# Fitting a nanobody to a helical site on a Sel1 repeat protein

A surface that mixes oily and polar groups sets a binder two tasks at once. It must cover aromatic and aliphatic side chains closely enough to displace water, while leaving nearby charges and backbone groups with partners or access to solvent. This site, on a Sel1 repeat family protein from Acinetobacter, presents such a mixture across its helices and an adjoining loop.

Target sequence: MSYQRAKYFEHLALNTFSKYPTALTESDETNQRNAIWYFLNAALQGYSTAQFKLGMLYLNGQLGLDPNETKAEMWLNLAANQGHSEALDVLNQLQSHYS

Starting nanobody (VHH): EVQLVESGGGLVQPGGSLRLSCAASGRTSSIIVMAWYRQAPGKGRELVAGIILSSLKKYADSVKGRFTISRDNAKNTLYLQMNSLRPEDTAVYYCVAKTTPRGYGPFSSPDDYDYWGQGTLVTVSS

Predicted complex (target, then binder):
Amino acid sequence: MSYQRAKYFEHLALNTFSKYPTALTESDETNQRNAIWYFLNAALQGYSTAQFKLGMLYLNGQLGLDPNETKAEMWLNLAANQGHSEALDVLNQLQSHYS
Amino acid sequence: EVQLVESGGGLVQPGGSLRLSCAASGRTSSIIVMAWYRQAPGKGRELVAGIILSSLKKYADSVKGRFTISRDNAKNTLYLQMNSLRPEDTAVYYCVAKTTPRGYGPFSSPDDYDYWGQGTLVTVSS
């Protein structure tokens, strides 16, 4: 439920932002905040798809998040520990960068 | 367990500036939302500004363009820079935090916050 709500608000935020890339409206900002809120809710409930998504949003600085590799790795590890294969692939790429 | 301690309140003339600080301690890595609420005498508590995951910000319409919220993660400190202060900004200002995702949004109700500071008084008077 929370993940589907997050995707809805993400879609709204991305569609409006793409139309007016130099200025965010208040509804764009509200949609970004709601998307992040519901992705976070789902990730905290343990849904690995949401944990992966939140990790990628932190890695790439999307939906108003500042890029943060430490936070990204934290969420990606949670997803990978549940068997999320894309999260594991991303973590391996990041770890090879530091090894 | 999170503890929140506000500082920086005081008496200031209209048009002046103040910077409020909120030092967070304890399990601060679990904080998902921080905000400033204010309560004027005889009024309810109202959102002034909030921040989700140290990134996404929201401001009350009455303070947009005058107030700036920010967070220093290294110091675990939330700030509110208040410029162009007006008498109607007179209130007790509270630092608040959520560690659980309660409510229909990050800023939906003051009742959804897990932790409240003691408050700091801001008086804007000529």
């Amino acid at each position: 439920m929370s993940y589907q709500r997050a995707k809805y608000f993400e879609h709204l935020a991305l569609n409006t932002f793409s139309k007016y890339p130099t200025a965010l409206t208040e509804s764009d900002e509200t949609n970004q905040r709601n998307a992040i809120w519901y992705f976070l809710n789902a990730a905290l409930q343990g849904y690995s798809t949401a944990q992966f998504k939140l990790g990628m949003l932190y890695l790439n600085g999307q939906l108003g998040l500042d890029p943060n590799e430490t936070k990204a790795e934290m969420w990606l590890n949670l997803a990978a520990n549940q068997g999320h294969s894309e999260a594991l692939d991303v973590l391996n790429q990041l770890q090879s960068h530091y090894s | 367990e999170v503890q929140l301690v506000e500082s920086g309140g005081g008496l200031v003339q209209p048009g002046g500036s103040l910077r409020l600080s909120c030092a967070a301690s304890g399990r601060t890595s679990s904080i998902i939302v921080m905000a400033w609420y204010r309560q004027a005498p005889g009024k309810g508590r109202e959102l002034v500004a909030g921040i989700i995951l140290s990134s996404l910000k929201k401001y009350a319409d009455s303070v947009k363009g005058r107030f700036t919220i920010s967070r220093d993660n290294a110091k675990n400190t939330l700030y509110l820079q208040m410029n162009s202060l007006r008498p109607e900004d007179t209130a007790v200002y509270y630092c608040v935090a959520k560690t659980t995702p309660r409510g229909y949004g990050p800023f939906s109700s003051p009742d959804d916050y897990d932790y409240w500071g003691q408050g700091t008084l801001v008086t804007v008077s000529s």

Residues are numbered sequentially along each chain, not by an antibody scheme, and CDR1, CDR2 and CDR3 are the nanobody's binding loops. Every mutation is in the binder, and each mutant is compared with the parent sequence, meaning the best design up to that point. All structures and binding effects described here come from computation, and none has been measured.

## 1. Leu56→Gly and Arg102→Ala

Leu56 in CDR2 packs against target Gln32, Arg33, Ile36, Gly64 and Leu65, while Arg102 in CDR3 only grazes target Trp37. What happens when both are trimmed?

Prediction: The mutant ranks far lower, and no reliable binding pose emerges. Losing the well-connected leucine is the likelier cause, although the pair does not separate the two effects.

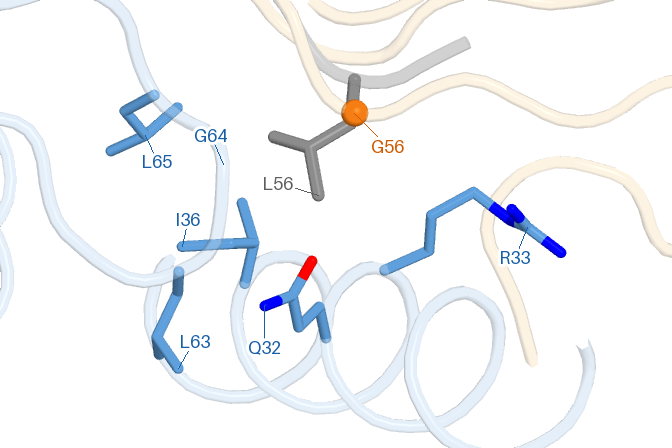
Leu56→Gly near target Gln32, Arg33, Ile36 and Leu65, with the old side chain gray, the new residue orange and target residues blue. In every panel, a dashed line is a polar contact in that particular model; a bond that most other predictions lack is treated as absent in the text.

## 2. Leu56→Arg

Leu56 spans the target's helix and loop. Can a long, charged arginine do the same job?

Prediction: This mutant is expected to be a much weaker binder. Its placement is uncertain, but a positive charge probably fits poorly between target Arg33 and the nonpolar Ile36 and Leu65.

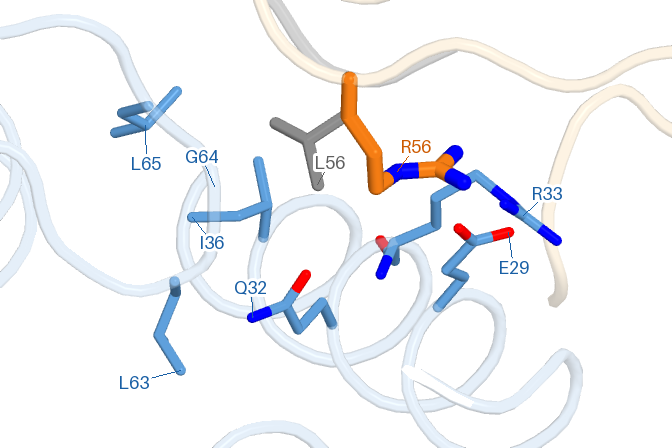
Leu56→Arg, laid onto the parent's pose, with target Glu29, Gln32, Arg33, Ile36 and Leu65.

## 3. Lys58→Ser

Lys58 in CDR2 lies against target Arg33, although both are positive. How does a small, neutral serine compare?

Prediction: The mutation is expected to reduce affinity. No dependable pose results; serine may be too short to replace the packing offered by lysine's hydrocarbon stem.

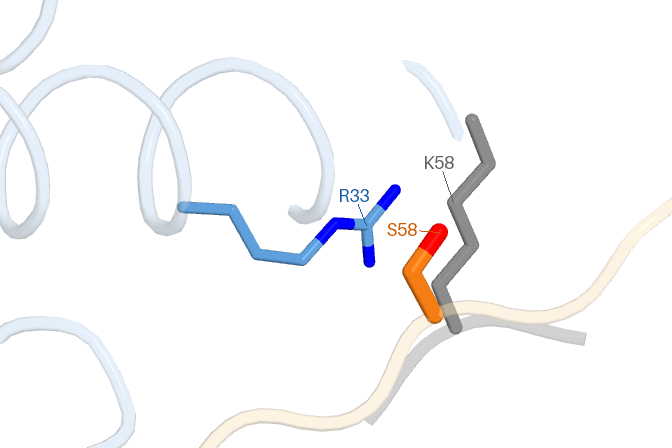
Lys58→Ser beside target Arg33.

## 4. Leu56→Pro

Leu56 touches target Ile36 and Leu65, among others. Can proline, which is also nonpolar, stand in?

Prediction: Proline ranks far lower, with no trustworthy pose. Its ring has less reach and restricts the backbone, and either property could disturb the fit of CDR2.

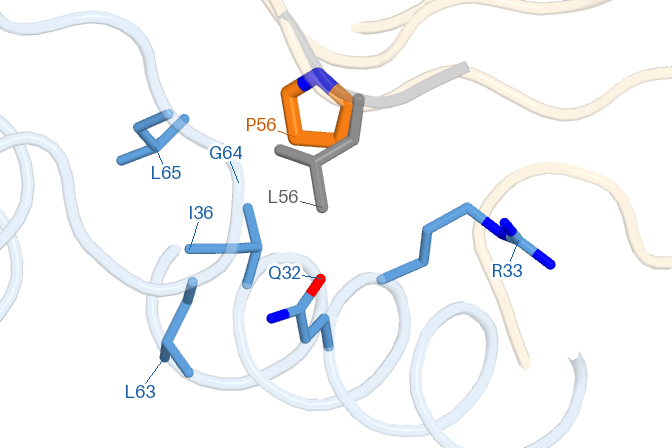
Leu56→Pro with target Gln32, Arg33, Ile36 and Leu65.

## 5. Lys58→Glu

Lys58 rests on the positively charged target Arg33. What follows from giving the binder the opposite charge here?

Prediction: A weaker binder is expected. The complex is too uncertain to show a salt bridge. Together with the serine result, this suggests that lysine's long, flexible chain matters more than simple charge matching.

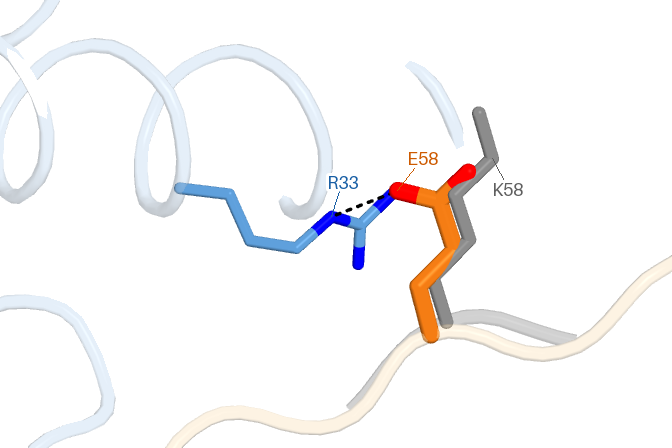
Lys58→Glu beside target Arg33.

## 6. Leu53→Ile and Lys58→Arg

Leu53 in CDR2 contacts target Leu40, Tyr58 and Leu65, and Lys58 contacts target Arg33. What do two chemically conservative mutations do?

Prediction: Together they rank far lower, and the binder cannot be placed with confidence. Isoleucine branches nearer the backbone and arginine has a broader charged tip, so either might spoil the fit.

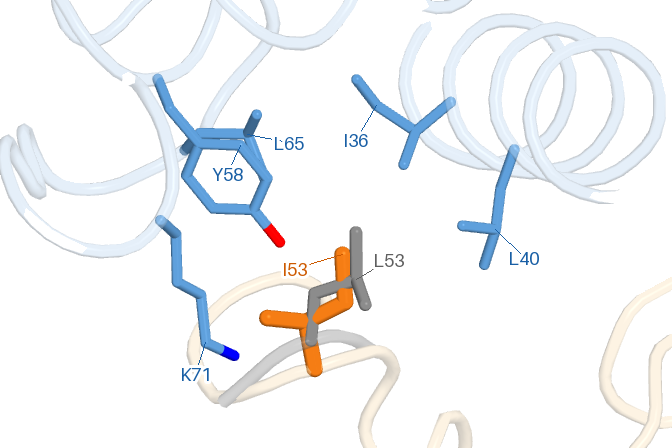
Leu53→Ile with target Ile36, Leu40, Tyr58 and Leu65.

## 7. Leu56→Pro and Lys58→Glu

Leu56 and Lys58 both touch target Arg33. Do these mutations behave differently in combination?

Prediction: The pair is expected to reduce affinity sharply. No credible pose appears, and neither mutation seems to compensate for the other. The starting design remains the parent sequence.

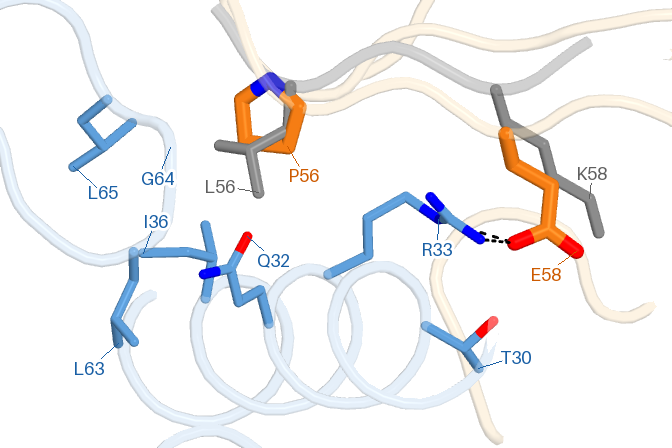
Leu56→Pro and Lys58→Glu with target Gln32, Arg33, Ile36 and Leu65.

## 8. Tyr104→Pro

Tyr104 in CDR3 hydrogen bonds to target Tyr38 through its backbone. What if proline replaces the aromatic side chain?

Prediction: The mutant ranks higher and becomes the parent sequence. Pro104 keeps the backbone hydrogen bond, so that contact does not explain the gain. Proline may hold the loop nearer its bound shape, lowering the cost of ordering it.

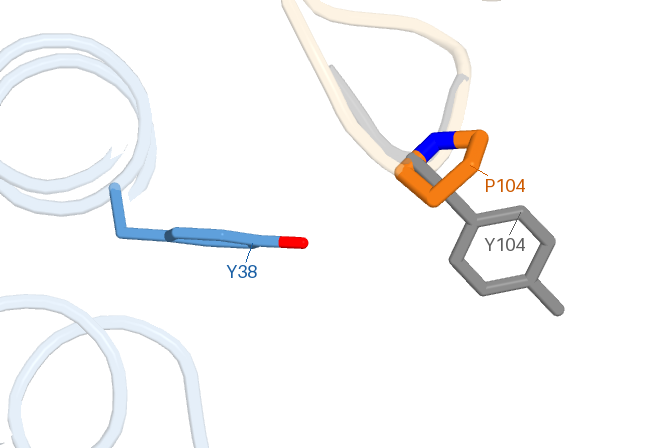
Tyr104→Pro beside target Tyr38.

## 9. Pro106→Met

Pro106 in CDR3 sits against target Trp37. How does a longer, flexible methionine fare there?

Prediction: A much weaker binder is expected, and its pose is unresolved. Proline probably supplies both a compact surface for the tryptophan ring and a backbone constraint that methionine lacks.

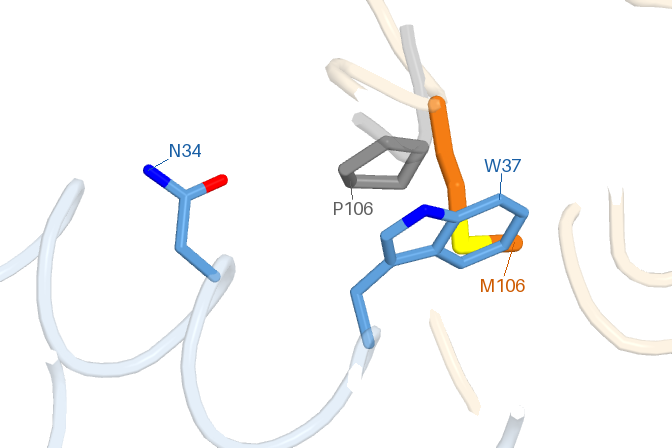
Pro106→Met, laid onto the parent's pose, with target Asn34 and Trp37.

## 10. Leu53→Tyr and Gly103→Leu

In this parent, Leu53 touches target Leu40 and Leu65, and the backbone of Gly103 in CDR3 hydrogen bonds to target Trp37. What does enlarging both residues do?

Prediction: The mutant ranks far lower, without a reliable pose. Tyrosine may crowd the nonpolar patch, or leucine may prevent a turn that glycine allows; the two effects cannot be separated.

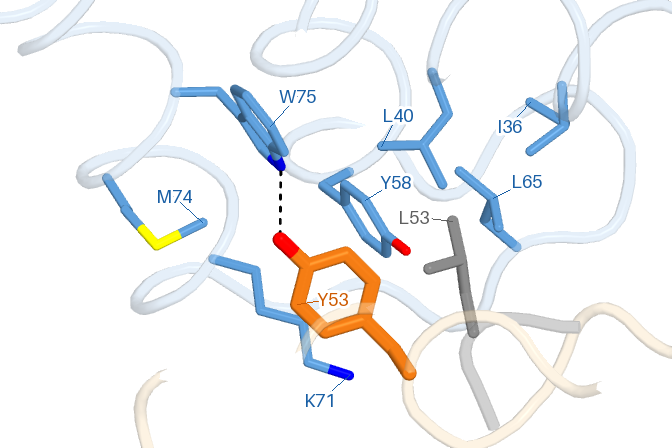
Leu53→Tyr with target Leu40, Tyr58, Leu65, Met74 and Trp75.

## 11. Ile52→Phe and Lys98→Met

Ile52 in CDR2 leans on target Arg33, and Lys98 in CDR3 now only brushes target Trp37. What comes of an aromatic ring at the first position and an uncharged chain at the second?

Prediction: The pair is expected to enhance affinity, and both mutations enter the parent sequence. Phe52 packs against target Ile36, Trp37 and Leu40, and Met98 against Trp37. Better coverage of this hydrophobic patch is a plausible reason, though neither mutation can be credited alone.

Nearby contacts also shift. Binder Phe107 meets target Arg33, while binder Val33 leaves target Trp37. Binder Ser55 loses contact with target Leu65 and moves its hydrogen bond from the backbone of target Asp66 to that of Gly64.

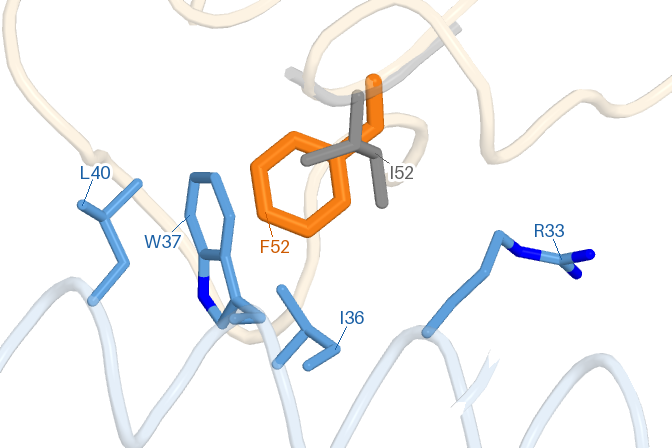
Ile52→Phe with target Arg33, Ile36, Trp37 and Leu40.

## 12. Leu56→Arg

Leu56 now contacts target Arg33, Ile36 and Gly64. Does arginine fare differently in the rearranged interface?

Prediction: It again ranks far lower and yields no convincing complex. The likely conflict with the charge of target Arg33 remains.

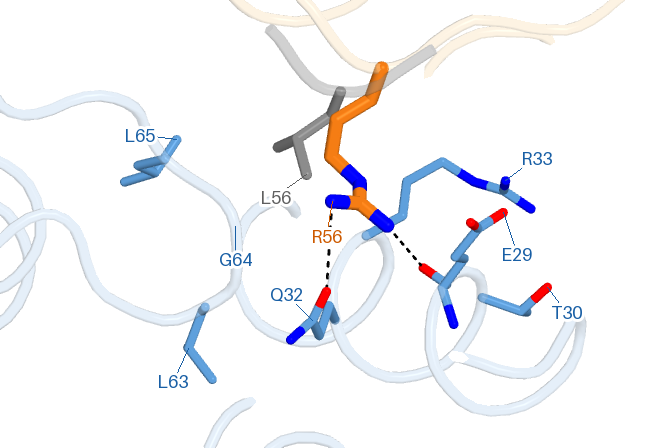
Leu56→Arg with target Glu29, Gln32, Arg33, Gly64 and Leu65.

## 13. Phe52→Leu

Phe52 covers target Ile36, Trp37 and Leu40. How does a smaller hydrophobic side chain compare?

Prediction: The mutant is expected to be a stronger binder and becomes the parent sequence. Leu52 keeps target Ile36 and Trp37 but gives up Leu40, while binder Leu56 regains target Gln32. Less bulk may let CDR2 settle more comfortably against the helix.

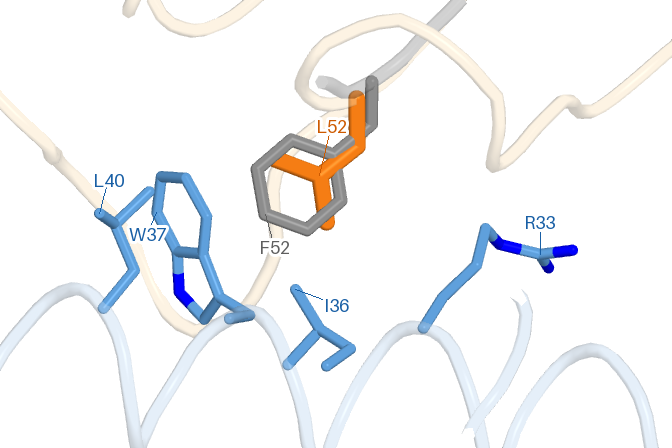
Phe52→Leu with target Arg33, Ile36, Trp37 and Leu40.

## 14. Ser55→His

Ser55 in CDR2 hydrogen bonds to the backbone of target Gly64. What happens with histidine, a larger hydrogen-bonding residue?

Prediction: A large reduction in affinity is expected. His55 packs against target Asp66 and hydrogen bonds to it, replacing the Gly64 bond. These contacts do not explain the size of the loss, though a small hydroxyl may simply fit this loop better.

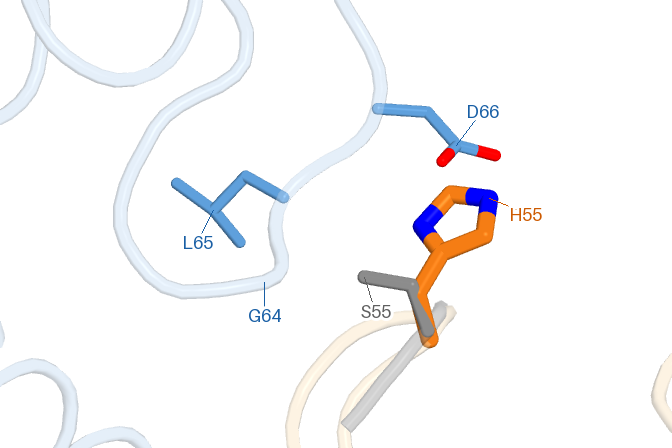
Ser55→His with target Gly64, Leu65 and Asp66.

## 15. Pro101→Lys and Pro104→Ala

In CDR3, Pro101 nestles against target Trp37, Asn41 and Leu44, and the Pro104 backbone bonds to target Tyr38. What if both prolines are replaced?

Prediction: The mutant ranks far lower, and its docking is uncertain. Lost packing at position 101, an added charge or a looser loop could each contribute.

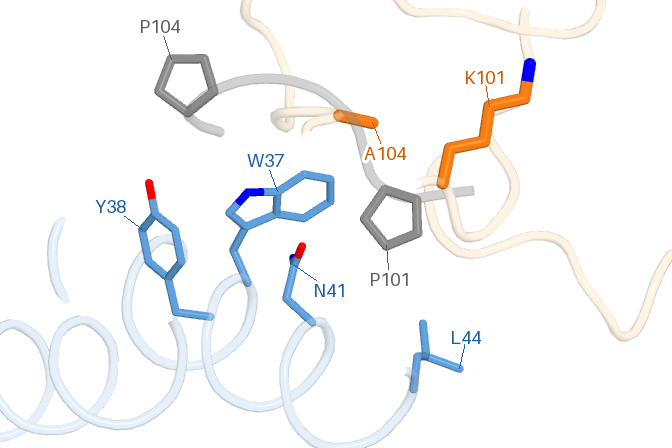
Pro101→Lys and Pro104→Ala, laid onto the parent's pose, with target Trp37, Tyr38, Asn41 and Leu44.

## 16. Lys57→Ile

Lys57 in CDR2 makes a backbone hydrogen bond to target Arg33. Does a branched, nonpolar side chain change anything?

Prediction: The mutant ranks about level with the parent sequence, which is retained. Ile57 makes the same bond, suggesting that this position works mainly through its backbone.

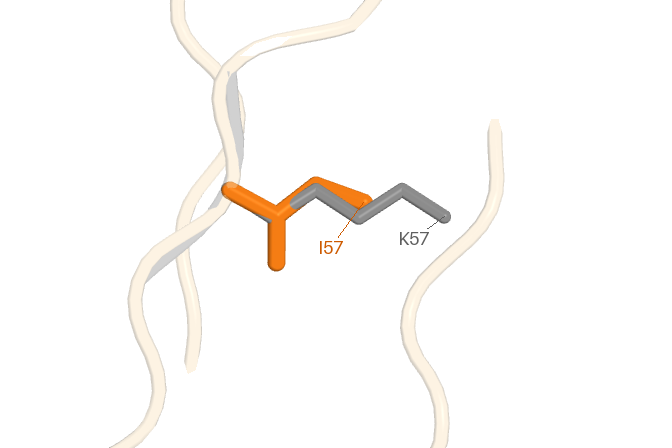
Lys57→Ile, with no target residue near enough to draw.

## 17. Lys57→Glu and Gly105→Glu

Lys57 bonds to target Arg33, while Gly105 in CDR3 scarcely reaches target Trp37. What do two negative charges bring?

Prediction: Expected affinity is essentially unchanged, and neither mutation is kept. Glu57 preserves the backbone bond, Glu105 skims target Asn34, Trp37 and Tyr38, and binder Phe107 loses contact with target Arg33. Both glutamates probably stay largely in solvent.

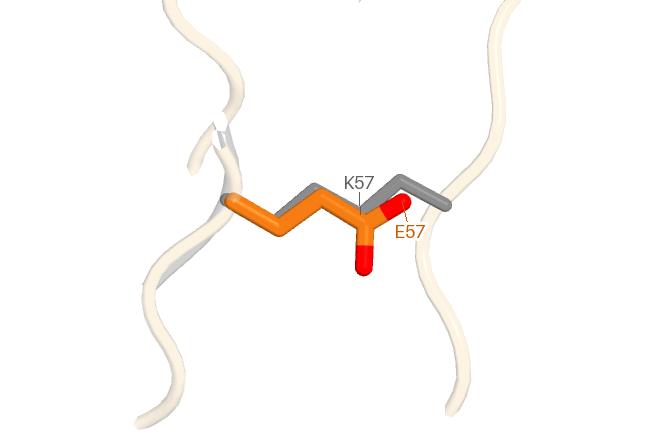
Lys57→Glu, with no target residue within drawing range.

## 18. Leu56→Arg

With Leu52 in the parent, Leu56 touches target Gln32, Arg33, Ile36 and Gly64. How does arginine do in this setting?

Prediction: Once more, a much weaker binder is expected, with no dependable pose. The same result in three parents suggests that the mismatch belongs to this spot on the target.

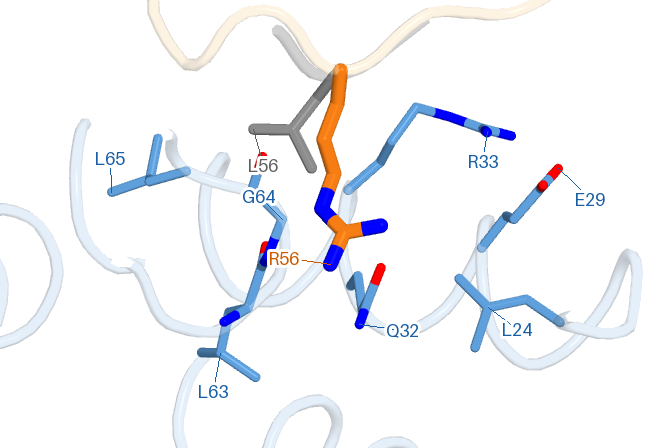
Leu56→Arg, laid onto the parent's pose, with target Glu29, Gln32, Arg33 and Gly64.

## 19. Leu53→Trp

Leu53 now packs against target Leu40 alone. What does the broad ring of tryptophan offer?

Prediction: This mutant ranks far lower and is not carried forward. It cannot be positioned reliably, perhaps because the ring is too bulky. A preference for leucine's shape would also fit the isoleucine and tyrosine mutants, though each carries a second mutation.

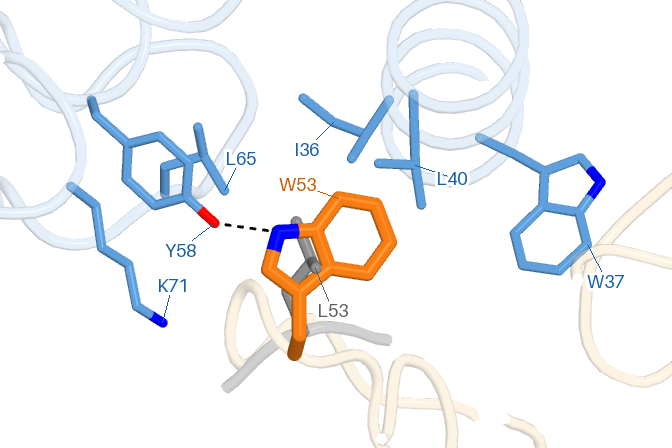
Leu53→Trp with target Ile36, Trp37, Leu40, Tyr58 and Leu65.

## The best design and what the target favors

Mutant 13 is the best design overall. It carries Ile52→Leu, Lys98→Met and Tyr104→Pro, ranks far higher than the start and has a confidently predicted interface.

Final sequence: EVQLVESGGGLVQPGGSLRLSCAASGRTSSIIVMAWYRQAPGKGRELVAGILLSSLKKYADSVKGRFTISRDNAKNTLYLQMNSLRPEDTAVYYCVAMTTPRGPGPFSSPDDYDYWGQGTLVTVSS

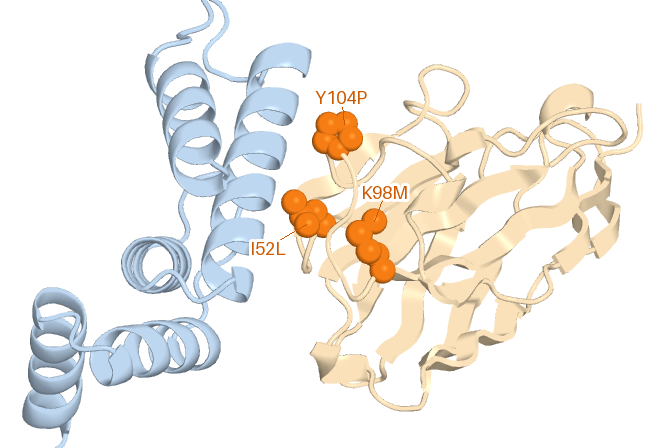
The final complex, with the target pale blue, the binder pale orange and the side chains that differ from the start as orange spheres.

The predictions favor close, moderately sized hydrophobic cover for target Ile36, Trp37 and Leu40. Binder Ile32, Leu52, Met98, Pro101 and Pro106 surround the tryptophan, Leu53 meets target Leu40, and Leu56 links the target's helix to its loop. Leucine is preferred to phenylalanine at binder position 52, while the evidence for Met98 and Pro101 comes from paired mutations.

Around this core, the predictions favor a small Ser55 that bonds to the target backbone and a long Lys58 alongside target Arg33. In CDR3 they favor prolines at 104 and 106, with the backbones of Gly103 and Pro104 bonding to target Trp37 and Tyr38. Binder position 57 accepts quite different side chains, and 105 appears to tolerate glutamate.

They disfavor glycine, proline or arginine at binder position 56, bulky rings at 53 and 55, shorter side chains at 58, and methionine at 106.